The binder covers a mostly helical surface of its target, a bacterial PIN domain-containing protein. Hydrophobic side chains lie there beside charged ones and a loop with exposed backbone groups. The starting design is a helical minibinder of 65 residues. All structures and binding outcomes here are computed, not measured.

Target sequence: MSAQKKEIFLLDANIIIHAHDLYYHMDRVPEFWRWLEFHADNGSIRMPKETHSEIKGGVKAQHVQWAKHKDVRKSLILAEDFEIALLNRVISEGYASDLNEIETEKIAMDPFLVAYALKDPQNRIVVSNEVSKPSKKRANRKVPDVCDALGVRCCNVFTLLRELDFRTDWQKVI

Starting binder: NRFRRKLRRFLRRLRRFFRKNFKEMFRIFSKKEKGKATKKELSELRMFFKIFEFIFEEFLDDLEQ

Folding the sequences together gives this model.
């Protein structure tokens, strides 16, 4: 009987952006950001470097400064390179095999996120706040629908919170 | 010497990327120059350039540290 590998949640950039802008502003719920750091430190949460590069903003964007911090980058960024064969599979099977230049820009770094999960789909879960829209085609496909086409598990931030048991008093009960 | 260390890391990253991908990039580029590349091959070539741009941007960000 082989040992069970630890599951890793791979975060889309919108998890960080939406957390700060909509749900868990850093001045209001700092516990969420310490919780992210804790699970990045223990290996439950990672973000591919291509995905991380989409978190952009000025010096007043607290979540951007958080994401750029040396200690956060060290623990959060998935220390791997993508595999071009898997990336091409994600594009051709999840989006389209003949994307043009505009379409290639539109998908941004989304195919990298799915490709990293595809390296070990039994143990890697994509986390994205995008909402499934199965009727969308080509570059307009949403991350959950791309994941489904590739056999990659995908969940939203609320499932992540439940799976890793986020509570505002989490530091007191661990 | 921090610059030299960062430059060596960048060059290793580029060398690794090209070692893995140069034959396919060259094959498609050659077909493109002859007007024979398929739309799929052109799409793959665009992704190669996107990856190269990302590696270069990563180096520039590293220099700002």
């Amino acid at each position: 009987m082989s040992a069970q590998k630890k599951e890793i949640f791979l975060l889309d950039a919108n998890i960080i952006i939406h957390a700060h802008d909509l749900y868990y502003h850093m001045d209001r719920v700092p516990e969420f950001w310490r919780w992210l750091e804790f699970h990045a430190d223990n290996g439950s949460i990672r973000m591919p470097k291509e995905t991380h590069s989409e978190i952009k903003g000025g010096v007043k964007a607290q979540h951007v400064q958080w994401a750029k911090h040396k200690d956060v980058r060290k623990s959060l960024i998935l220390a791997e390179d993508f595999e071009i064969a898997l990336l091409n599979r994600v594009i051709s099977e999840g989006y389209a095999s003949d994307l043009n230049e505009i379409e290639t820009e539109k998908i941004a770094m989304d195919p990298f996120l799915v490709a990293y999960a595809l390296k070990d789909p039994q143990n890697r879960i994509v986390v994205s706040n995008e909402v499934s829209k199965p009727s969308k085609k080509r570059a307009n496909r949403k991350v959950p629908d791309v994941c489904d086409a590739l056999g990659v598990r995908c969940c939203n931030v609320f499932t992540l919170l439940r799976e890793l048991d986020f509570r505002t008093d989490w530091q007191k009960v661990i | 010497n921090r610059f030299r260390r960062k430059l060596r890391r960048f060059l290793r990253r580029l060398r690794r990327f090209f070692r893995k991908n140069f034959k396919e990039m060259f094959r498609i580029f050659s077909k493109k120059e002859k007007g024979k590349a398929t739309k799929k091959e052109l799409s793959e070539l665009r992704m190669f350039f996107k990856i190269f741009e990302f590696i270069f941007e990563e180096f520039l960000d590293d220099l700002e540290q």

Each candidate is made from, and compared with, the best design so far, called the parent.

## Candidate 1: F54L

Would F54L strengthen the binder's grip on the target? No, the predicted grip is far weaker. In the parent, Phe54 on helix 2 lies against the target's Lys49, Glu50, Ser53 and Met109. With leucine, the binder cannot be placed reliably. Leucine is also hydrophobic, so the site probably depends on the ring's size and flat shape. Phe54 stays.

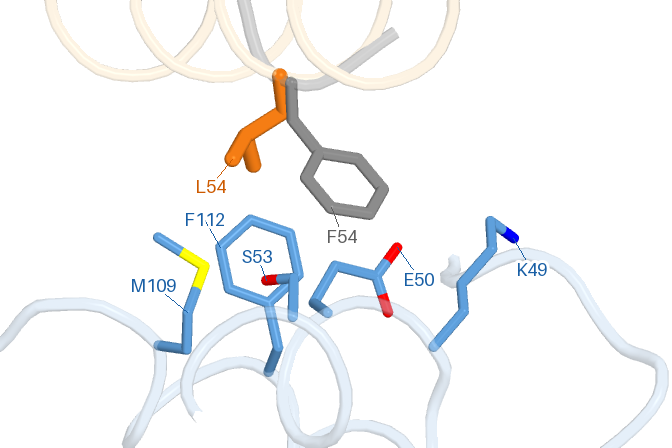
F54L near target Lys49, Glu50, Ser53 and Met109, with the old side chain gray, the new one orange and target residues blue. Only one of the repeated predictions is pictured each time, with dashes for its possible hydrogen bonds; only those that persist from model to model count as bonds in the text.

## Candidate 2: N21L

If the binder carried N21L, would its binding get stronger? No, it is expected to stay about the same. Asn21 on helix 1 only grazes target Ile84. Leucine settles against it, while binder Phe17 gains contact with target Asp81 and Phe82, and binder Ser43 with target Leu99. The added contacts bring no clear benefit, and the edit is dropped.

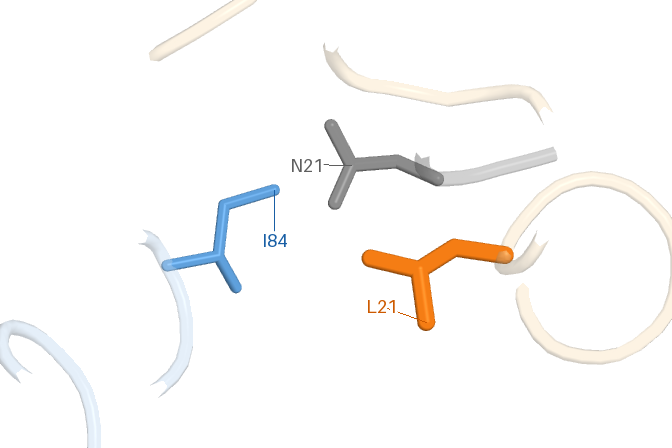
N21L beside target Ile84.

## Candidate 3: F54R

Is F54R affinity-enhancing, affinity-reducing or neutral? It is predicted to be strongly affinity-reducing. The ring's contacts with target Lys49, Glu50, Ser53 and Met109 give way to a complex with no dependable arrangement. Arginine could in principle pair with the glutamate, but a flexible, charged chain seems a poor substitute for a rigid nonpolar face. The parent stands.

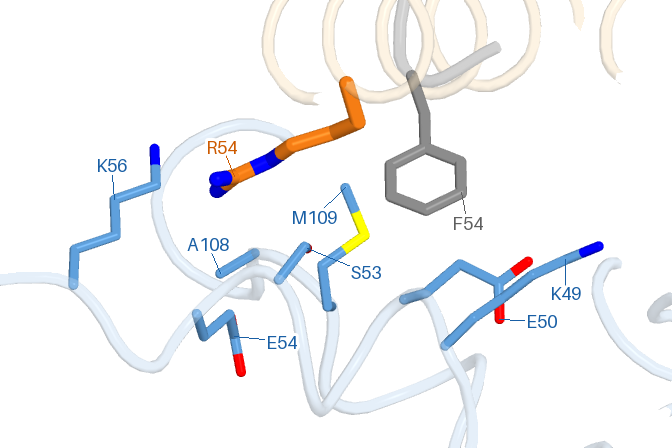
F54R among target Lys49, Glu50, Ser53, Glu54, Lys56 and Met109.

## Candidate 4: K50L

Does K50L strengthen binding? No, modelled binding gets much weaker. Lys50 on helix 2 hydrogen-bonds to the backbone of target Thr104 and Ala108 and rests against Ala108 and Met109. Leucine is shorter and has no amino group to donate those bonds, which may be why this candidate finds no convincing position on the target. Lys50 is kept.

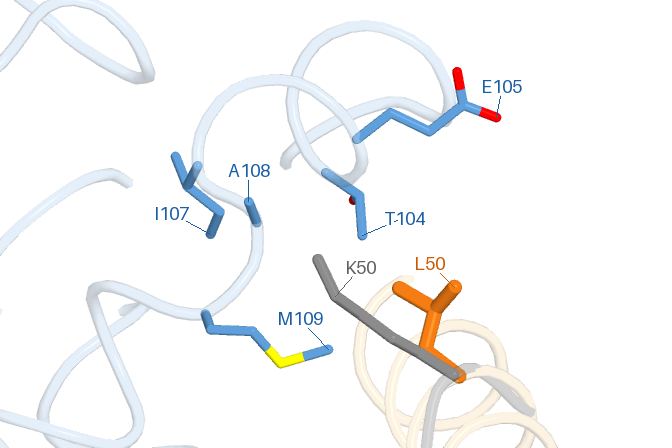
K50L with target Thr104, Ala108 and Met109.

## Candidate 5: F54W

If the parent acquires F54W, which way does binding move? Downward, by prediction. Tryptophan keeps the contact with target Met109 but loses Lys49, Glu50 and Ser53, and binder Met47 parts from target Phe112. The drop is smaller than with leucine or arginine, suggesting that an aromatic ring suits the site but the larger one fits less well. The edit is discarded.

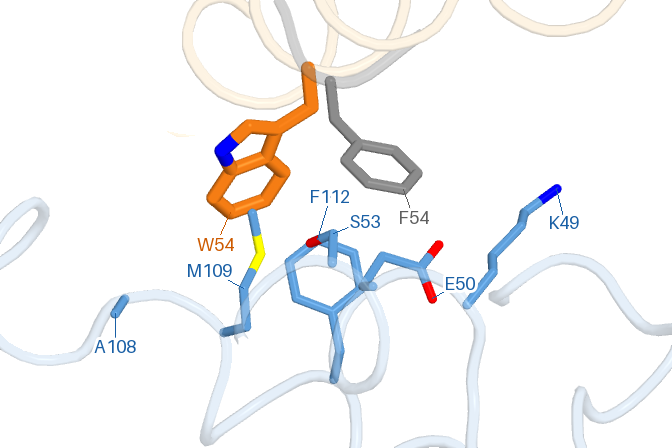
F54W with target Lys49, Glu50, Ser53, Met109 and Phe112.

## Candidate 6: R13Y

Would R13Y tighten the binder's hold? No, computed binding stays roughly where it was. Arg13 on helix 1 sits near target Lys49, positive charge beside positive charge. Tyrosine removes that pairing and leans on the lysine instead. Relieving the likely repulsion in this way is apparently not enough, and the parent is unchanged.

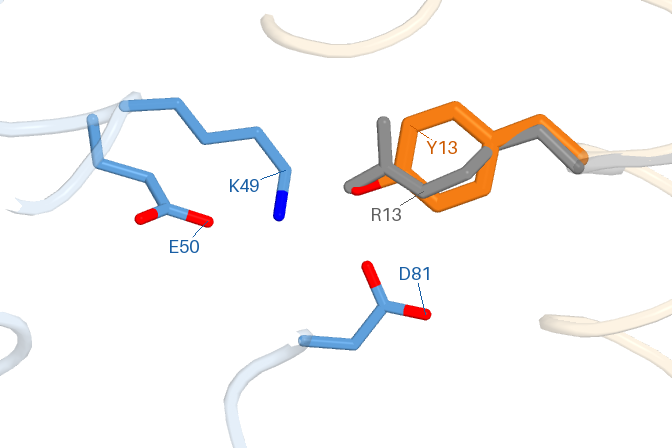
R13Y near target Lys49, Glu50 and Asp81.

## Candidate 7: N21H

If the binder carried N21H, would it bind more strongly? Yes, predicted binding improves. Histidine turns asparagine's glancing touch on target Ile84 into a real contact. Leucine also reaches Ile84, without benefit, so contact alone does not explain the gain. A flat, partly polar ring may suit this spot better. The N21H design becomes the parent.

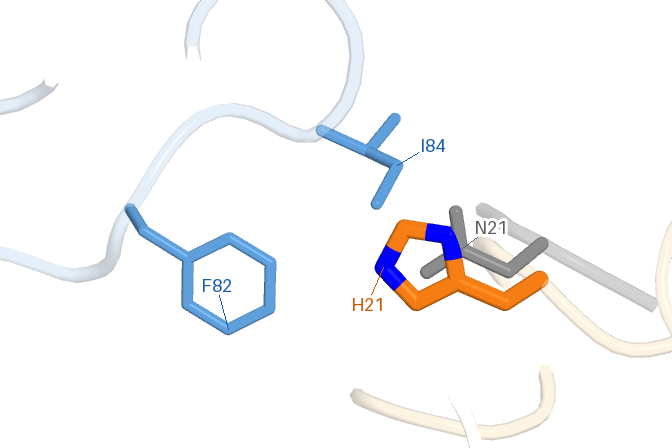
N21H beside target Phe82 and Ile84.

## Candidate 8: E44R/E53R

Does E44R/E53R count as affinity-enhancing, affinity-reducing or neutral? It is affinity-enhancing in the prediction. Both edits reverse a charge on helix 2. Binder position 44 only brushes target Asn88, before and after. Binder Glu53 has no lasting partner, whereas Arg53 forms a salt bridge with target Glu105. That bridge is a plausible contributor, but the edits arrive together and neither can take the credit. Both are carried forward.

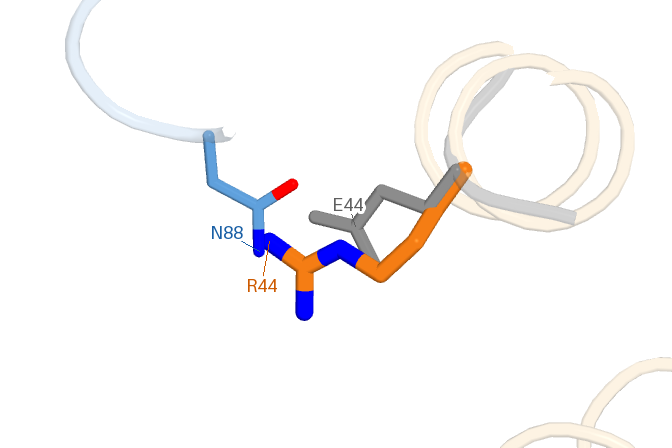
E44R beside target Asn88.

## Candidate 9: M47I

Does M47I strengthen binding? No, modelled binding stays about the same. Met47 on helix 2 nestles against target Ile91 and Phe112, and the shorter, branched isoleucine keeps only Ile91. Binder Lys50 trades target Met109 for Phe112, binder Arg44 closes on target Asn88, and binder Arg13 gains a salt bridge to target Asp81. These shifts may offset one another. Met47 stays.

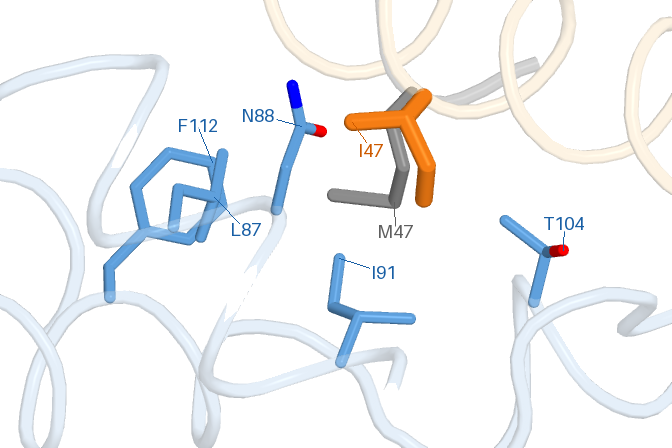
M47I among target Leu87, Asn88, Ile91 and Phe112.

## Candidate 10: R16S/R44A

Suppose the parent acquires R16S/R44A: where does binding go? Steeply downward, the prediction says. Serine at position 16 on helix 1 loses the arginine's salt bridge to target Asp81, and alanine at 44 gives up a faint contact with target Asn88. The bridge is the more visible loss, but either edit or both could be responsible. Neither is kept.

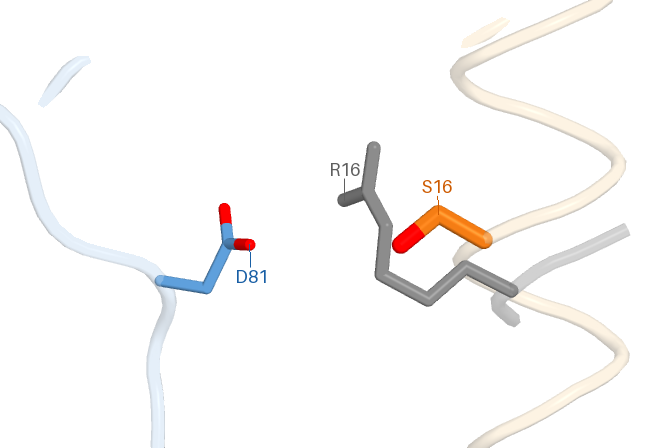
R16S beside target Asp81.

## Candidate 11: S43R

Would S43R improve the grip? No, it is predicted to weaken it greatly. Ser43 on helix 2 fits against the target's loop at Asp98 and Leu99 and hydrogen-bonds to the Leu99 backbone. With arginine, the binder's placement becomes uncertain. Such a close approach probably leaves little room for a long side chain, and the parent keeps its serine.

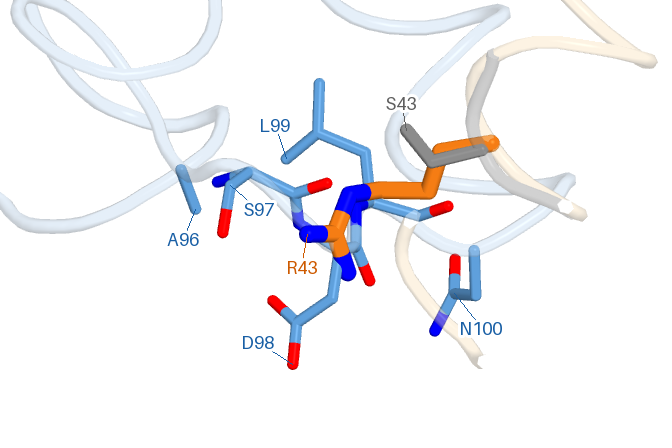
S43R laid onto the parent's pose, near target Ser97, Asp98, Leu99 and Asn100.

## Candidate 12: R16S/R46K

If the binder carried R16S/R46K, would binding get stronger? No, it is expected to be far weaker. The salt bridge from binder Arg16 to target Asp81 disappears again. On helix 2, Lys46 retains the arginine's contacts with target Asn100 and Glu101 but not its hydrogen bond to the Leu99 backbone, and binder Ser43 sits less snugly against Leu99. This candidate cannot separate the two edits, and both are dropped.

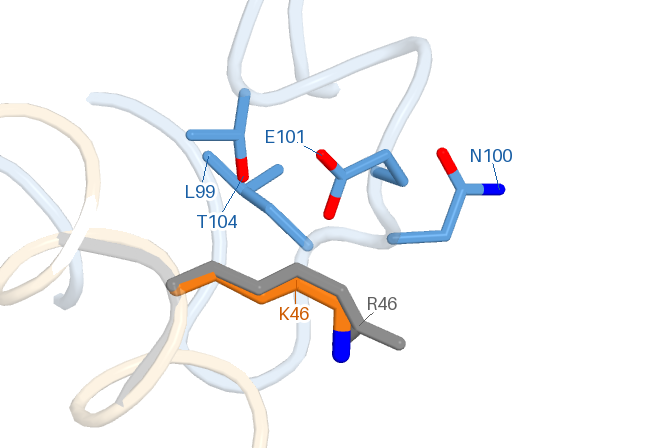
The R46K edit of this pair, with target Leu99, Asn100, Glu101 and Thr104.

## Candidate 13: R46K

Is R46K alone affinity-enhancing, affinity-reducing or neutral? It sharply reduces predicted affinity. Lysine again touches target Asn100 and Glu101 while missing the Leu99 backbone. Positive charge is evidently not sufficient, and arginine's broad, flat end may matter for its shape as well as its hydrogen bonding. This edit could account for the previous result, so the cost of R16S remains unknown. Arg46 stays.

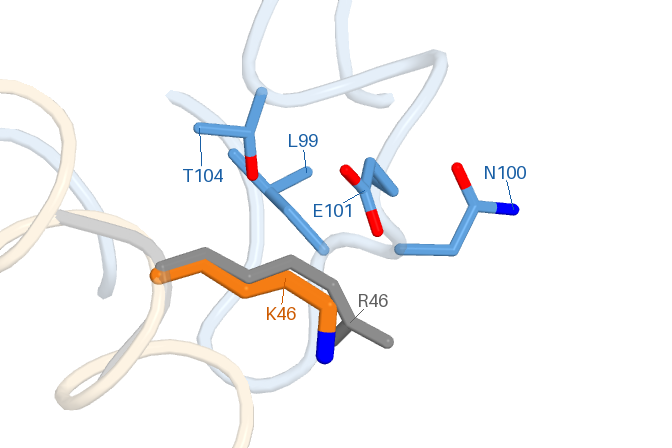
R46K alone, with target Leu99, Asn100, Glu101 and Thr104.

## Candidate 14: Q65G

Does Q65G strengthen binding? No, computed binding gets weaker. In the parent, Gln65, the binder's last residue, lies outside the helices and hydrogen-bonds to target Arg73. Glycine makes no persistent contact. Losing that bond, perhaps along with a looser chain end, is the likely cost. The edit is set aside.

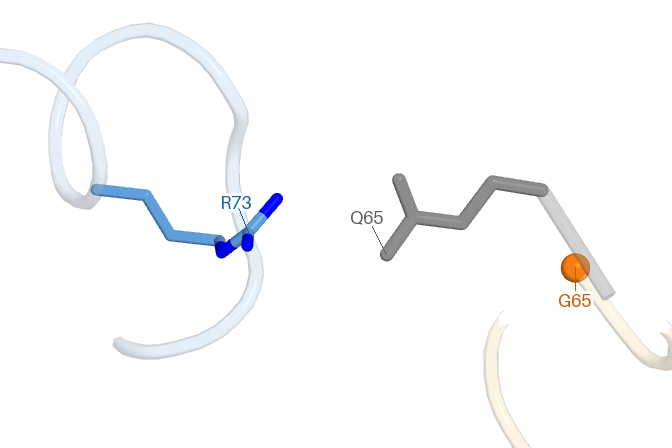
Q65G beside target Arg73.

## Candidate 15: S43N

With S43N added to the parent, which way does binding move? Far downward, as modelled. Serine's fit against target Asp98 and Leu99, with its backbone hydrogen bond, gives way to an unreliable complex. Asparagine is polar and only modestly larger, so this result and S43R together suggest a tight space suited to a small hydroxyl. The parent stands.

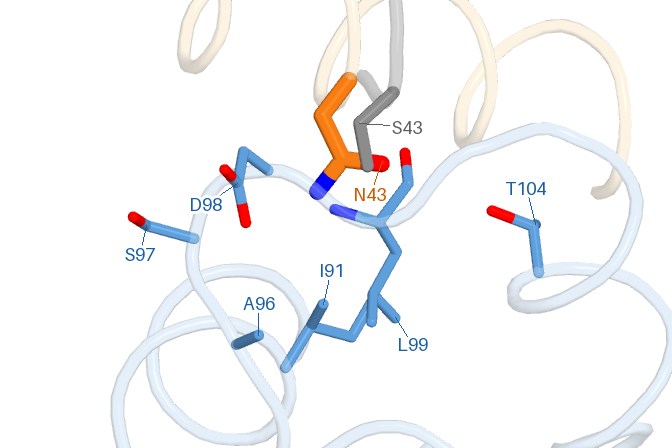
S43N among target Ile91, Ser97, Asp98 and Leu99.

## Candidate 16: R46F

Would R46F strengthen the binder's hold? No, predicted binding is roughly unchanged. Like lysine, phenylalanine loses the hydrogen bond to target Leu99 and keeps Asn100 and Glu101. However, it also meets target Thr104, as does binder Met47. The bond therefore seems replaceable when a flat side chain supplies more contact surface. With no clear gain, Arg46 is retained.

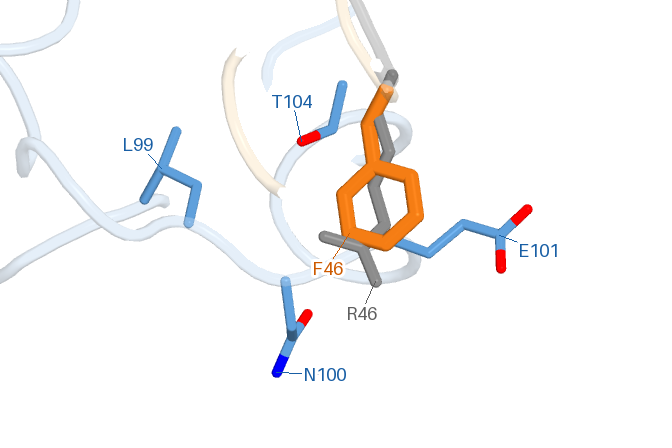
R46F with target Leu99, Asn100, Glu101 and Thr104.

## Candidate 17: R44V

If the binder carried R44V, would it bind more tightly? No, it is predicted to bind much more weakly. Both side chains only skim target Asn88, and the differences appear elsewhere. Binder Ser43 and Arg46 lose their hydrogen bonds to the target's Leu99 backbone, and Ser43 no longer rests on that residue, although binder Lys50 gains contact with target Ala108. Valine, a poorer helix former, may shift helix 2 against the loop, and the lost charge could also matter. Arg44 stays.

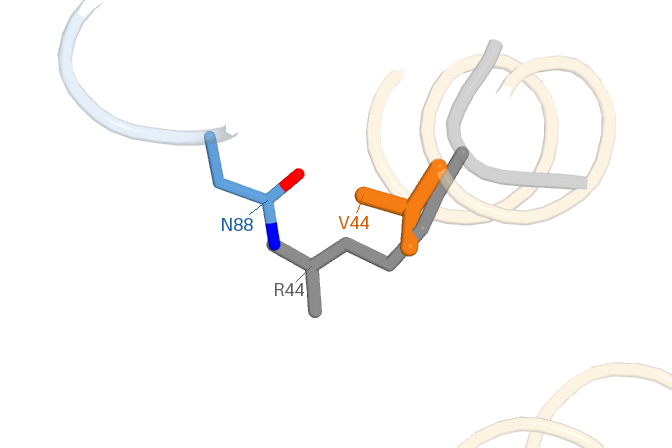
R44V beside target Asn88.

## Candidate 18: R13D

Is R13D affinity-enhancing, affinity-reducing or neutral? It is predicted to be affinity-enhancing. Binder Arg13 holds a positive charge near target Lys49, while aspartate has no stable contact with the target. Since tyrosine removes the same charge in an earlier parent without benefit, the gain may come from longer-range attraction between the new negative charge and the lysine. The edit is kept.

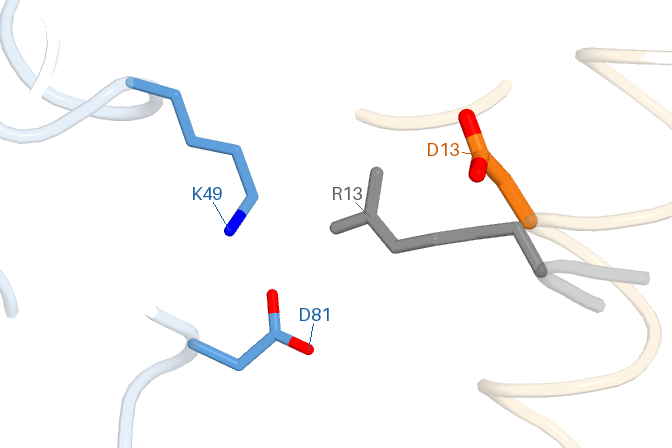
R13D near target Lys49 and Asp81.

## What the predictions favor

The best design carries R13D/N21H/E44R/E53R. Its predicted binding is far better than that of the start, and its interface is modelled with confidence.

Final binder: NRFRRKLRRFLRDLRRFFRKHFKEMFRIFSKKEKGKATKKELSRLRMFFKIFRFIFEEFLDDLEQ

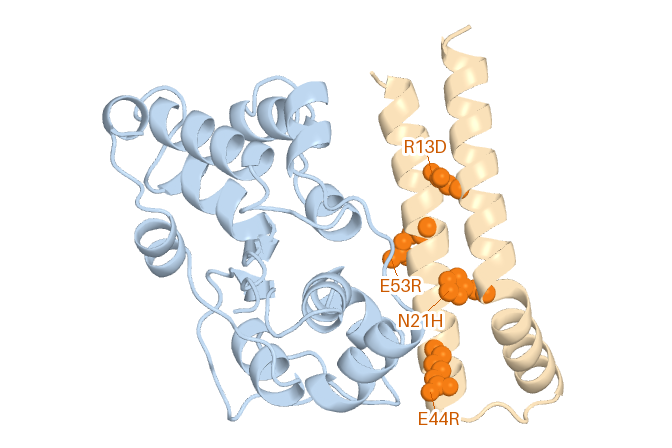
The whole final complex, with the target pale blue, the binder pale orange and the side chains that differ from the start as orange spheres.

Helix 2 carries most of the interface. The predictions favor phenylalanine at binder position 54, against target Lys49, Glu50, Ser53 and Met109. They also favor side chains that bond to the target's backbone: a small serine at 43 for Leu99, and lysine at 50 for Thr104 and Ala108. Position 46 appears to want a flat group, either arginine or phenylalanine. The binder's hydrophobic Met47, Phe48 and Ile51 cover target Phe82, Ile84, Ile91 and Phe112. Isoleucine is tolerated at 47, and the other two positions are untested.

Around this core, the predictions favor histidine at binder position 21, aspartate at 13, glutamine over glycine at 65, and the arginine pair at 44 and 53, the latter facing target Glu105. Binder Arg16 keeps its salt bridge to target Asp81, though its separate worth is unresolved. The changes to avoid are leucine, arginine or tryptophan at 54, leucine at 50, larger side chains at 43, valine at 44, and the seemingly conservative lysine at 46.